A binder for this site on a putative bacterial sulfatase faces a mixed chemical problem. Aromatic and aliphatic side chains lie among acids and arginines, so covering the greasy surface also means accommodating charges that are comfortable in water.

Target sequence: MIRWLCAGLVCCALALPGAAPAGDFDYALQARNVAPDAYAFIGRDEDFDTLNGGNIVNTGFIVGRDGIVVIDSGPSLRYGRQMREVIASVSALPVVLLINTHHHPDHFLGNQAFADRPIGALPGTVQAIASDGDAFAENLYRLCGDWMKGTEPLLPTTTLRAGRLDVAGRSLRLIALAGHTGADLAVYDETSGVLFAGDLVFNGRAPTTPHADIDVWFKALDELEALSDSPGFVALVPGHGAISRDASPIRQTRAWLSWLQASLREAAEAGLDMNEVLTRALPAAFVALPVAASEYRRSVGHLFPAAEKQALDHAH

Starting minibinder, with 65 residues and two helices: MKTREEKRKERDKYFKRFMKRLKKKFKEKNGKDKPFTEEQEKTLEKLKNDVQKKFDKIYFDDFDF

In silico complex, binder last:
Amino acid sequence: MIRWLCAGLVCCALALPGAAPAGDFDYALQARNVAPDAYAFIGRDEDFDTLNGGNIVNTGFIVGRDGIVVIDSGPSLRYGRQMREVIASVSALPVVLLINTHHHPDHFLGNQAFADRPIGALPGTVQAIASDGDAFAENLYRLCGDWMKGTEPLLPTTTLRAGRLDVAGRSLRLIALAGHTGADLAVYDETSGVLFAGDLVFNGRAPTTPHADIDVWFKALDELEALSDSPGFVALVPGHGAISRDASPIRQTRAWLSWLQASLREAAEAGLDMNEVLTRALPAAFVALPVAASEYRRSVGHLFPAAEKQALDHAH
Amino acid sequence: MKTREEKRKERDKYFKRFMKRLKKKFKEKNGKDKPFTEEQEKTLEKLKNDVQKKFDKIYFDDFDF
């Protein structure tokens, strides 16, 4: 009688594992099959915070005949490690190349998890990571907290250029563009028909503009839309937001940028000040987009001072 | 990439122009020949500071990516 009660209480108390693992920080990444042998990880349609740990980004991978190509490495060392584990659960083939689409930190700060493999980017992206990477990591530590533990920039070790890339028994088309940044790489897998657009294309989320050249970005969108009309195109993986089977995310991204540029130019020509512009209502077409209000305010800060300068210069 | 000091210099220059524009608009509304009262100066300074706080959150505190 006494032994049974004491053993029951002691086993329950000792069988309580220590509190739920503190600081586990599991992204719970799931590989989404976009087309045969082409996969994406889809982030949340949010701002960076301590709950999502920077998982607002889309990354991907392509399983070739004799290797795997990874498209972006995510926001952190933890993301890169967890992504690599999920990739290994899909295929036993080695990762032979990781491609960074551009220099924003949610796309490259997982590079450390692939330090044993070639990491490639456009020369402008390599230069921008070298110049800005430490500051970007510091900002993500502030925004995402302990998810970022151990995260440091790791430079791409290989420069890539536009054109055909034969890798892993796969034919990729590297498309060197700009507009979201000074160097934006889109990757078209000709075998699957999947276009990895990076942050040239947002789907169902307002685009970010801290390094944007909107006129150059329009040209990039025209090139990607022309590609989406080609025979063999199957799907588009945007930098943020849902996978699409057509060009609708390209048109949505263009629509937001067109409205934003025209709205800021009009406001500057009308002599509105920053406070007046920051308080303007969004059009009904855009008000329901995730993070639309906060991204608009950020874009006003990024773009309106230059629009004011341009309006003054052209006013004679 | 602009340094934080370069960004601060650009911000300060912008808000000097912003304050100049606010004072011009106020004079056009309330009489060009009248000096600002102490209350009017405080009101304009508060408006400039409130807008600058919103801008600084975007330009320095949120993220530059």
């Amino acid at each position: 009688m006494i032994r049974w009660l004491c053993a029951g209480l002691v086993c329950c108390a000792l069988a309580l594992p220590g509190a739920a693992p503190a600081g586990d920080f599991d992204y719970a990444l799931q590989a989404r099959n976009v087309a045969p042998d082409a996969y994406a990880f889809i982030g949340r349609d949010e701002d960076f915070d301590t709950l999502n740990g920077g998982n607002i980004v889309n990354t991907g991978f392509i399983v070739g005949r004799d290797g795997i190509v990874v498209i972006d490495s995510g926001p952190s060392l933890r993301y890169g490690r967890q992504m690599r584990e999920v990739i290994a659960s899909v295929s036993a083939l080695p990762v032979v190349l990781l491609i960074n689409t551009h220099h924003h930190p949610d796309h490259f700060l997982g590079n450390q998890a692939f330090a044993d493999r070639p990491i490639g980017a456009l020369p402008g992206t390599v230069q921008a990571i070298a110049s800005d990477g430490d500051a970007f990591a510091e900002n993500l530590y502030r925004l995402c907290g302990d998810w970022m533990k151990g995260t440091e920039p790791l430079l791409p070790t290989t420069t890539l250029r536009a054109g055909r890339l034969d890798v892993a028994g796969r034919s990729l088309r590297l498309i060197a563009l700009a507009g979201h940044t000074g160097a934006d790489l889109a990757v078209y897998d000709e075998t699957s028909g999947v276009l990895f657009a990076g942050d040239l294309v947002f789907n169902g989320r307002a685009p970010t503009t801290p390094h944007a050249d909107i006129d150059v970005w329009f040209k990039a969108l025209d090139e990607l839309e022309a590609l989406s009309d080609s025979p063999g195109f199957v799907a588009l993986v945007p930098g943020h937001g849902a996978i699409s089977r057509d060009a609708s995310p390209i048109r949505q991204t263009r629509a937001w940028l067109s409205w934003l540029q025209a709205s800021l130019r009009e406001a500057a020509e009308a002599g509105l000040d920053m406070n007046e512009v920051l308080t303007r209502a969004l059009p009904a077409a855009f008000v329901a987009l995730p993070v639309a209000a906060s991204e608009y305010r950020r874009s006003v800060g990024h773009l309106f001072p230059a629009a004011e300068k341009q309006a003054l210069d052209h006013a004679h | 990439m602009k340094t934080r000091e370069e960004k601060r210099k650009e911000r300060d220059k912008y808000f000097k122009r912003f304050m100049k524009r606010l004072k011009k608009k106020f004079k056009e509304k309330n009489g060009k020949d009248k000096p600002f009262t102490e209350e009017q100066e405080k009101t304009l300074e508060k408006l400039k500071n409130d807008v600058q706080k919103k801008f600084d959150k975007i330009y320095f505190d949120d993220f530059d990516f």

Every structure and effect described here rests on a computed assessment of the interface, not on measurement. Each trial edits the template, the best binder so far.

## Trial 1: Both ends

Problem: Binder M1 touches target D132, and binder D62 pairs with target R298. The binder's F63 contacts target F48, L143 and R298, while its F65 occupies a target pocket of F48, H104, P105, F136, N139 and L140. What follows from M1->R, D62->L, F63->Y and F65->D?

Solution: Predicted affinity decreases, and no reliable pose emerges. Losing the pocket's ring and a salt bridge may contribute, but neither is isolated.

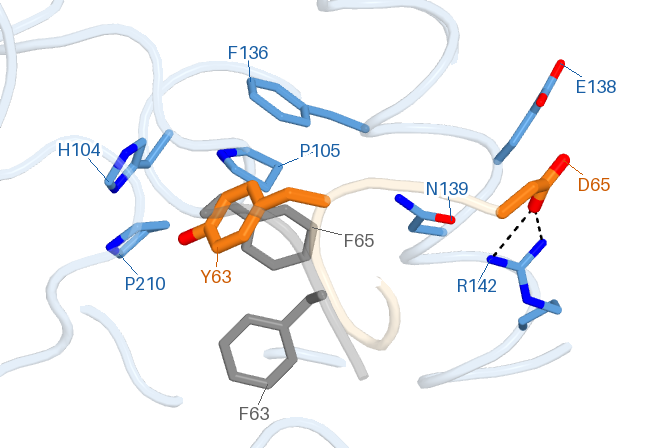
F63->Y and F65->D near target H104, F136 and N139, with old side chains gray, new ones orange and target residues blue. Each close-up shows one of several predicted models, with close polar atoms joined by dashes; the description keeps to bonds found in a majority of the models.

## Trial 2: Both helices

Problem: Binder Y14 touches target M274 and P305 and hydrogen-bonds to E308. Binder V51 meets target M274 and N275, binder I58 meets target R297 and R298, and binder R11 has no steady partner. How do R11->F, Y14->H, V51->Y and I58->M fare?

Solution: They are predicted to impair binding. The pose is uncertain, so crowding by the larger residue at 51 is only a guess.

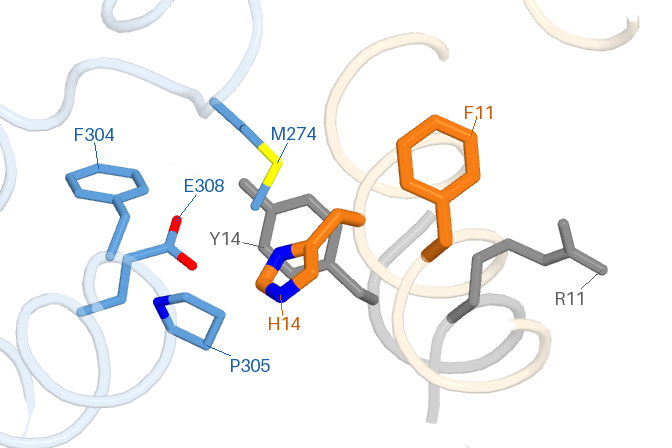
Y14->H and R11->F near target M274, P305 and E308.

## Trial 3: The C-terminal stretch

Problem: The backbone of binder E61's predecessor, D61, hydrogen-bonds to target R142. Binder I58 lies against the target's arginine pair, and binder F63 and F65 share target F48. What do I58->N, D61->E, F63->L and F65->V do?

Solution: The modelled interaction gets weaker, without a dependable pose. Reduced hydrophobic surface is a plausible cause.

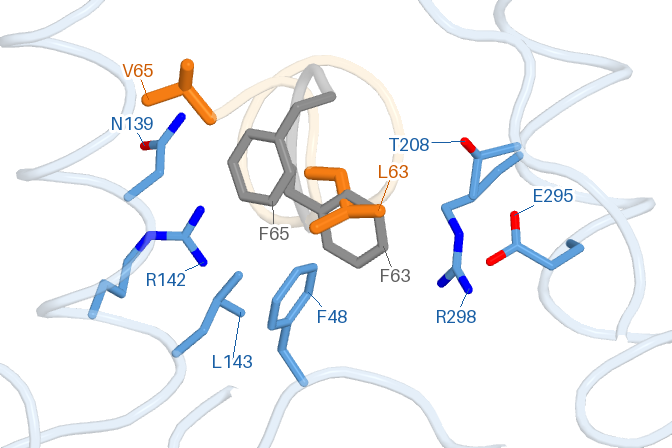
F65->V and F63->L, laid onto the earlier pose, near target F48, L143 and R298.

## Trial 4: Around the tail

Problem: Binder Y59 has no steady contact, and binder D64 only grazes target F136, N139, P210 and H211. Binder D61 bonds to target R142, and binder F63 spans target F48, L143 and R298. What about Y59->F, D61->E, F63->A and D64->E?

Solution: The set is predicted to improve binding and becomes the template. Binder F59 reaches target G301 and H302, and binder A63 retains target F48. The backbones of binder E61 and E64 bond to target R142 and N139, respectively. Removing the hydroxyl at 59 may ease burial of the ring, though no single edit can take the credit.

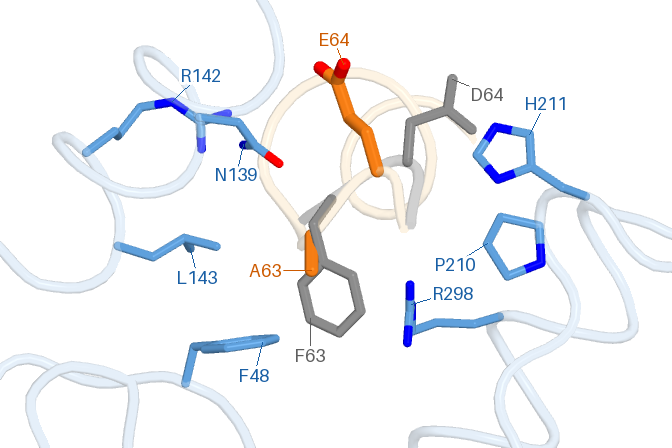
F63->A and D64->E near target F48, N139 and L143.

## Trial 5: Rings and charge

Problem: Binder M1, F59 and E61 contact target D132, G301/H302 and R142, respectively, and binder F65 fills the pocket. How does the template respond to M1->F, F59->L, E61->K and F65->Y?

Solution: Predicted affinity decreases sharply, leaving no trustworthy pose. Lysine may repel target R142, and the pocket may accommodate a tyrosine hydroxyl poorly.

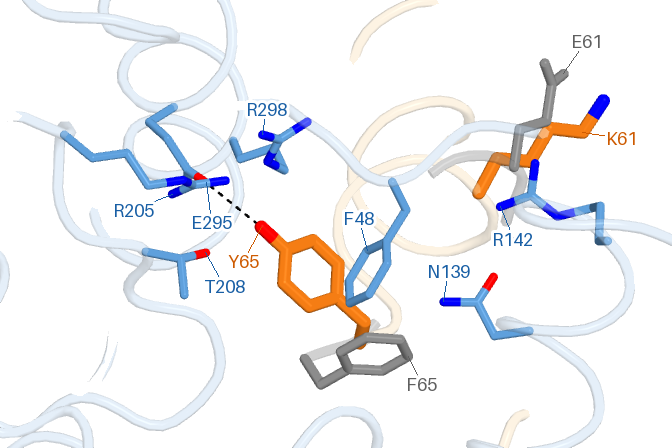
F65->Y and E61->K near target F48, R142 and T208.

## Trial 6: Acid to amide

Problem: Binder E61 bonds to target R142 through its backbone. Does E61->Q matter?

Solution: It is predicted to be deleterious. Binder Q61 only brushes target N139 and R142. The negative charge probably helps hold this segment near the arginine, even though the hydrogen bond uses the backbone.

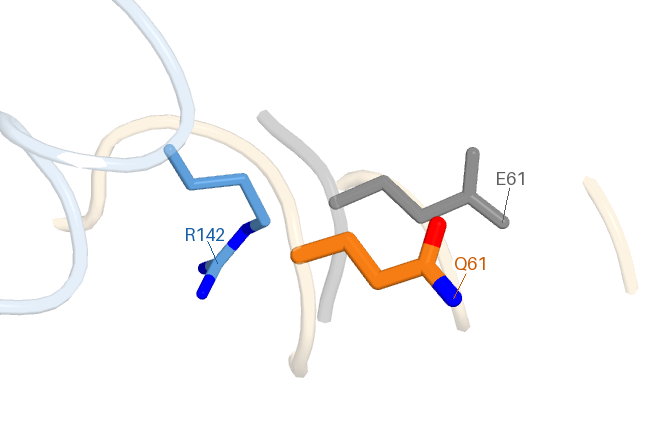
E61->Q beside target R142.

## Trial 7: The terminal residue

Problem: Binder F65 nestles among target F48, H104, P105, F136, N139 and L140. What does F65->D do alone?

Solution: The variant is expected to be a weaker binder. Binder D65 touches target F48 and I56, forms a salt bridge with R205, and makes backbone hydrogen bonds to H104, H180 and T208. However, it approaches the target acids D106 and E295, and binder E64 loses target N139. The new polar contacts apparently cannot repay repulsion and lost aromatic packing.

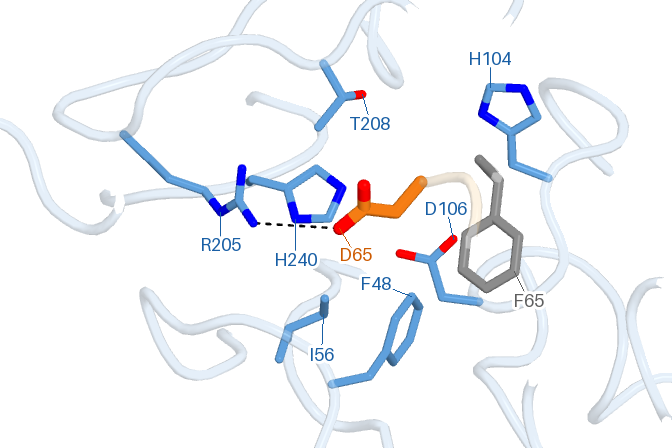
F65->D near target F48, D106 and R205, with the old binder laid onto the new pose.

## Trial 8: Position 55

Problem: Binder F55 rests against target M274. What is the effect of F55->D?

Solution: The modelled interaction gets much weaker, and placement becomes uncertain. Methionine suits an aromatic neighbour and probably offers an aspartate little compensation for shedding water.

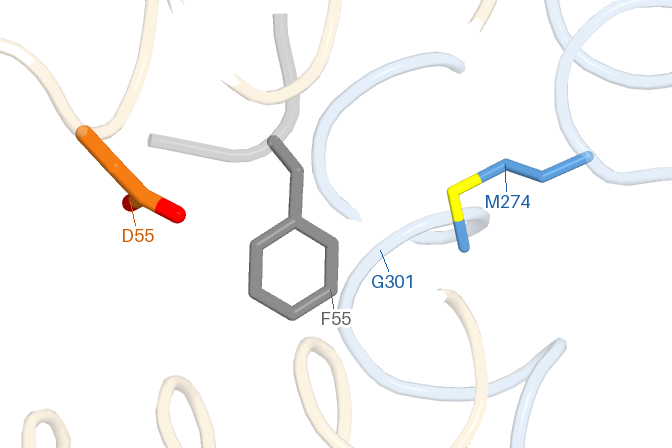
F55->D, laid onto the earlier pose, near target M274 and G301.

## Trial 9: Position 58

Problem: Binder I58 lies against target R297 and R298. What happens with I58->K?

Solution: This edit is predicted to impair binding severely, and yields no reliable pose. Isoleucine can lean on the hydrocarbon stems of arginines, whereas lysine likely brings charge repulsion.

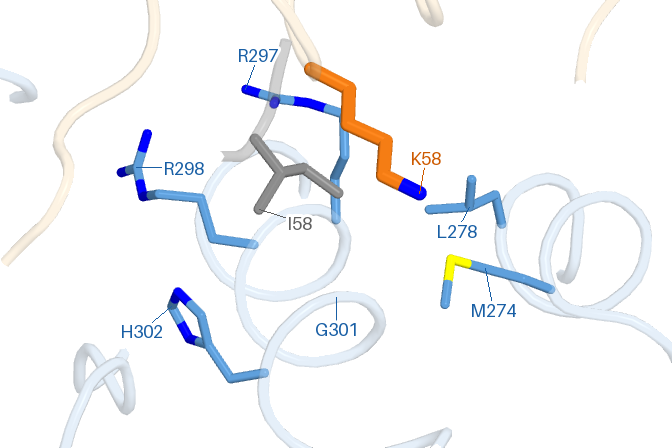
I58->K near target L278, R297 and R298.

## Trial 10: Four nonpolar positions

Problem: Binder M1 touches target D132, and binder F18 touches target D273. Binder V51 and F55 share target M274, with the valine also reaching N275. What comes of M1->Y, F18->R, V51->S and F55->N?

Solution: A far weaker binder is expected. No pose is dependable, but polar replacements plausibly dismantle the hydrophobic face around target M274.

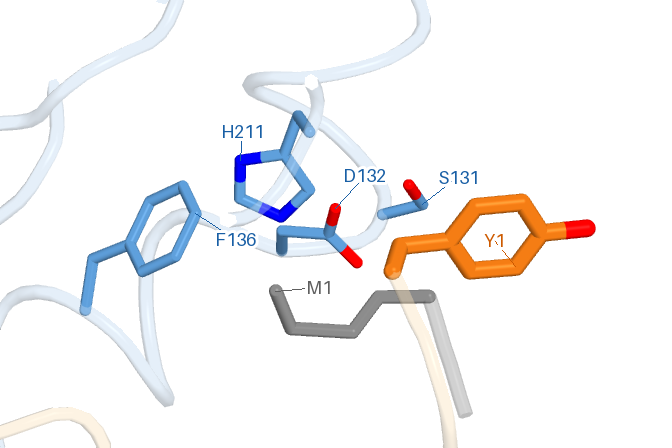
M1->Y, laid onto the earlier pose, near target D132 and F136.

## Trial 11: Bulk and acidity

Problem: Binder M1 contacts target D132, and binder I58 contacts target R297 and R298. The backbones of binder E61 and D62 bond to target R142 and N139, respectively. Where do M1->R, I58->W, E61->M and D62->V lead?

Solution: Predicted affinity decreases greatly, with the pose unresolved. Tryptophan may be too bulky, and removing two acids may reduce attraction to the target's arginines.

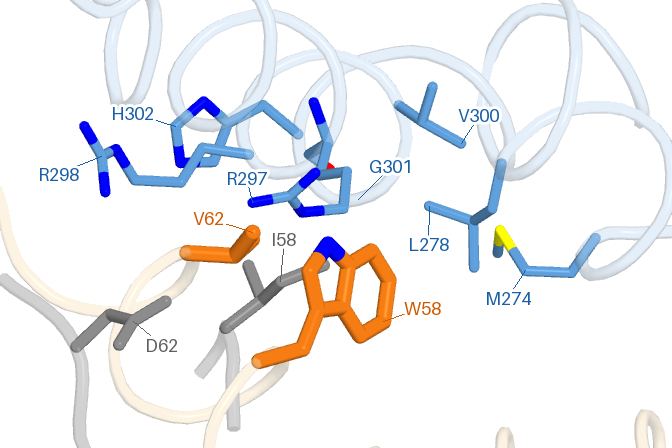
I58->W and D62->V near target R297, R298 and H302.

## Trial 12: Position 14

Problem: Binder Y14 contacts target M274, P305 and E308, hydrogen-bonding to the last. How does Y14->Q fare?

Solution: The modelled interaction gets much stronger, and this becomes the template. Binder Q14 keeps target M274 and the E308 hydrogen bond. Binder E10 now meets target P305, and binder R21 bonds to the backbone of target G271, although salt bridges to target E308 and D273 are lost. The slimmer amide may let the first helix settle better while preserving the polar link.

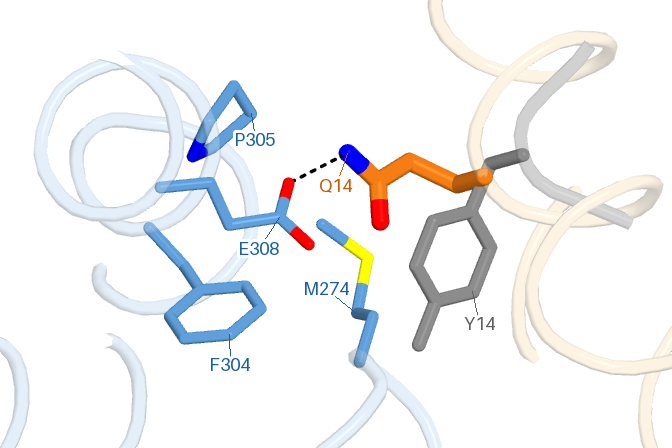
Y14->Q near target M274, P305 and E308, with the old binder laid onto the new pose.

## Trial 13: Position 21

Problem: Binder R21 bonds to target G271 and now forms salt bridges with target D273 and E276. What does R21->M change?

Solution: It is predicted to be strongly deleterious, with no convincing pose. Methionine offers length but cannot donate a side-chain hydrogen bond, which this acidic patch probably needs.

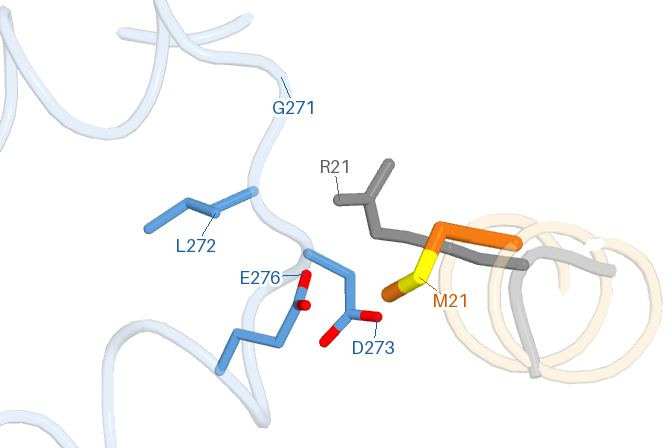
R21->M, laid onto the earlier pose, near target G271, D273 and E276.

## Trial 14: Charges and ring sizes

Problem: Binder E10 touches target P305 near the like-charged E308, and binder K57 lies against the like-charged target R297. Binder F60 skims target R142, and binder F65 occupies the pocket. What results from E10->D, K57->A, F60->Y and F65->W?

Solution: Together they are predicted to impair binding greatly. Tryptophan may overfill the pocket, but without a reliable pose the cause stays open.

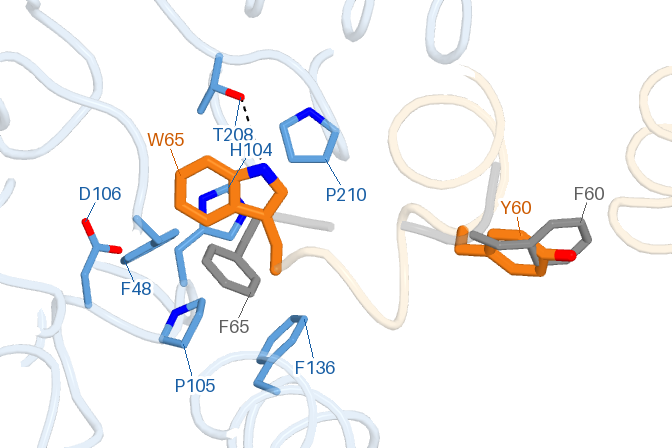
F65->W and F60->Y near target F48, H104 and F136.

## Trial 15: First helix and tail

Problem: Binder K13 and K20 lack steady partners, binder R21 engages target G271, D273 and E276, and binder A63 touches target F48. What about K13->Y, K20->E, R21->S and A63->P?

Solution: Predicted affinity increases, and all four edits enter the template. Binder S21 hydrogen-bonds to target D273, binder Y13 grazes target E308, and binder E20 stays unengaged. Binder P63 sits against target L143 and R298, and binder F65 also gains L143. Serine may supply the donor that methionine lacked, while proline may stiffen the tail; their contributions are not separated.

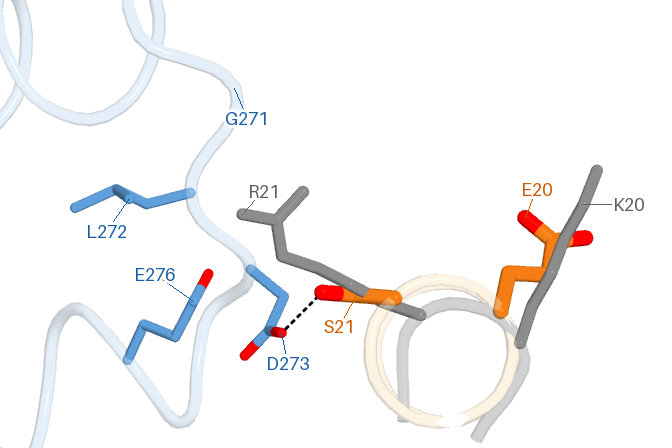
R21->S and K20->E near target G271, D273 and E276.

## Trial 16: Related side chains

Problem: Binder M1 covers target D132, A135 and F136, while binder F18 meets target D273 and N275. Binder K25 pairs with target E276, and binder F65 fills the pocket. How do M1->L, F18->Y, K25->R and F65->H perform?

Solution: The variant is expected to be a weaker binder. Binder L1 makes only glancing contact, binder Y18 keeps target N275, and binder R25 pairs with target D273. Binder H65 retains target F48 and P105 but loses F136, N139, L140 and L143, suggesting that reduced hydrophobic packing contributes.

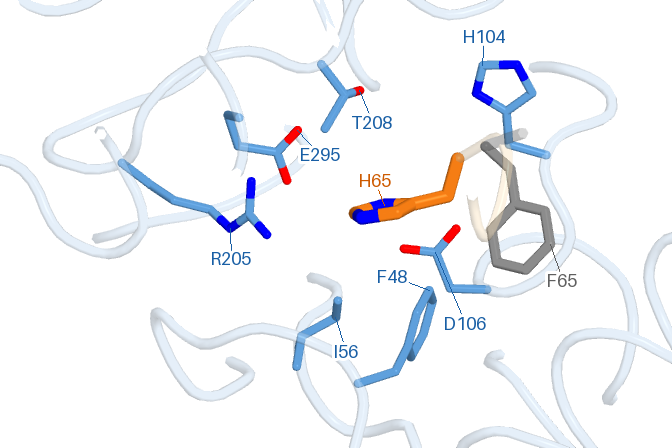
F65->H near target F48, H104 and T208.

## Trial 17: The helical face

Problem: Binder F18 contacts target D273 and N275, and binder K25 pairs with target E276. Binder I58 touches target L278 and R297, and binder F59 touches target M274. What follows from F18->E, K25->R, I58->N and F59->Y?

Solution: The modelled interaction gets far weaker, with no secure placement. Glutamate may repel target D273, and added polarity at 58 and 59 may disturb packing.

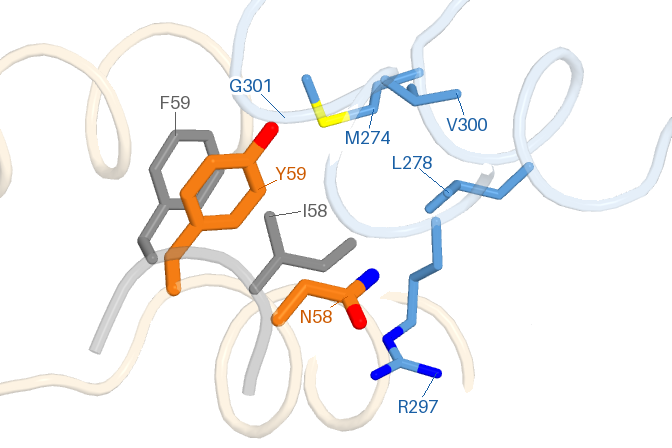
I58->N and F59->Y, laid onto the earlier pose, near target M274, L278 and R297.

## What this target wants

The best design is the template from trial 15, expected to be a much stronger binder than the start. It carries K13->Y, Y14->Q, K20->E, R21->S, Y59->F, D61->E, F63->P (by way of alanine) and D64->E.

Final sequence: MKTREEKRKERDYQFKRFMESLKKKFKEKNGKDKPFTEEQEKTLEKLKNDVQKKFDKIFFEDPEF

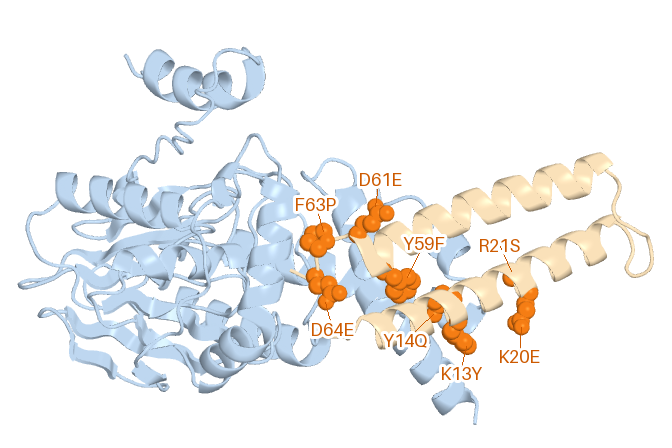
The final complex, with the target pale blue, the binder pale orange and side chains that differ from the start as orange spheres.

On the binder's first helix, the predictions favor hydrogen-bond donors facing target acids: glutamine at 14 for E308, the one improvement traced to a single edit, and serine or arginine at 21 for D273. On the second helix, they favor hydrophobic F55, I58 and F59 over target M274, L278 and R297, followed by an acid at 61 near target R142. In the tail, they favor phenylalanine at 65 in the pocket around target F48 and F136. A compact residue at 63 also fits, although it, like F59, is supported only by combined edits.

The predictions argue against an acid at binder position 55 or 65, a positive charge at 58, a nonpolar residue at 21, and neutralizing 61. Other rings at 65 appear only in combinations predicted to bind more weakly, so phenylalanine remains the best-supported choice.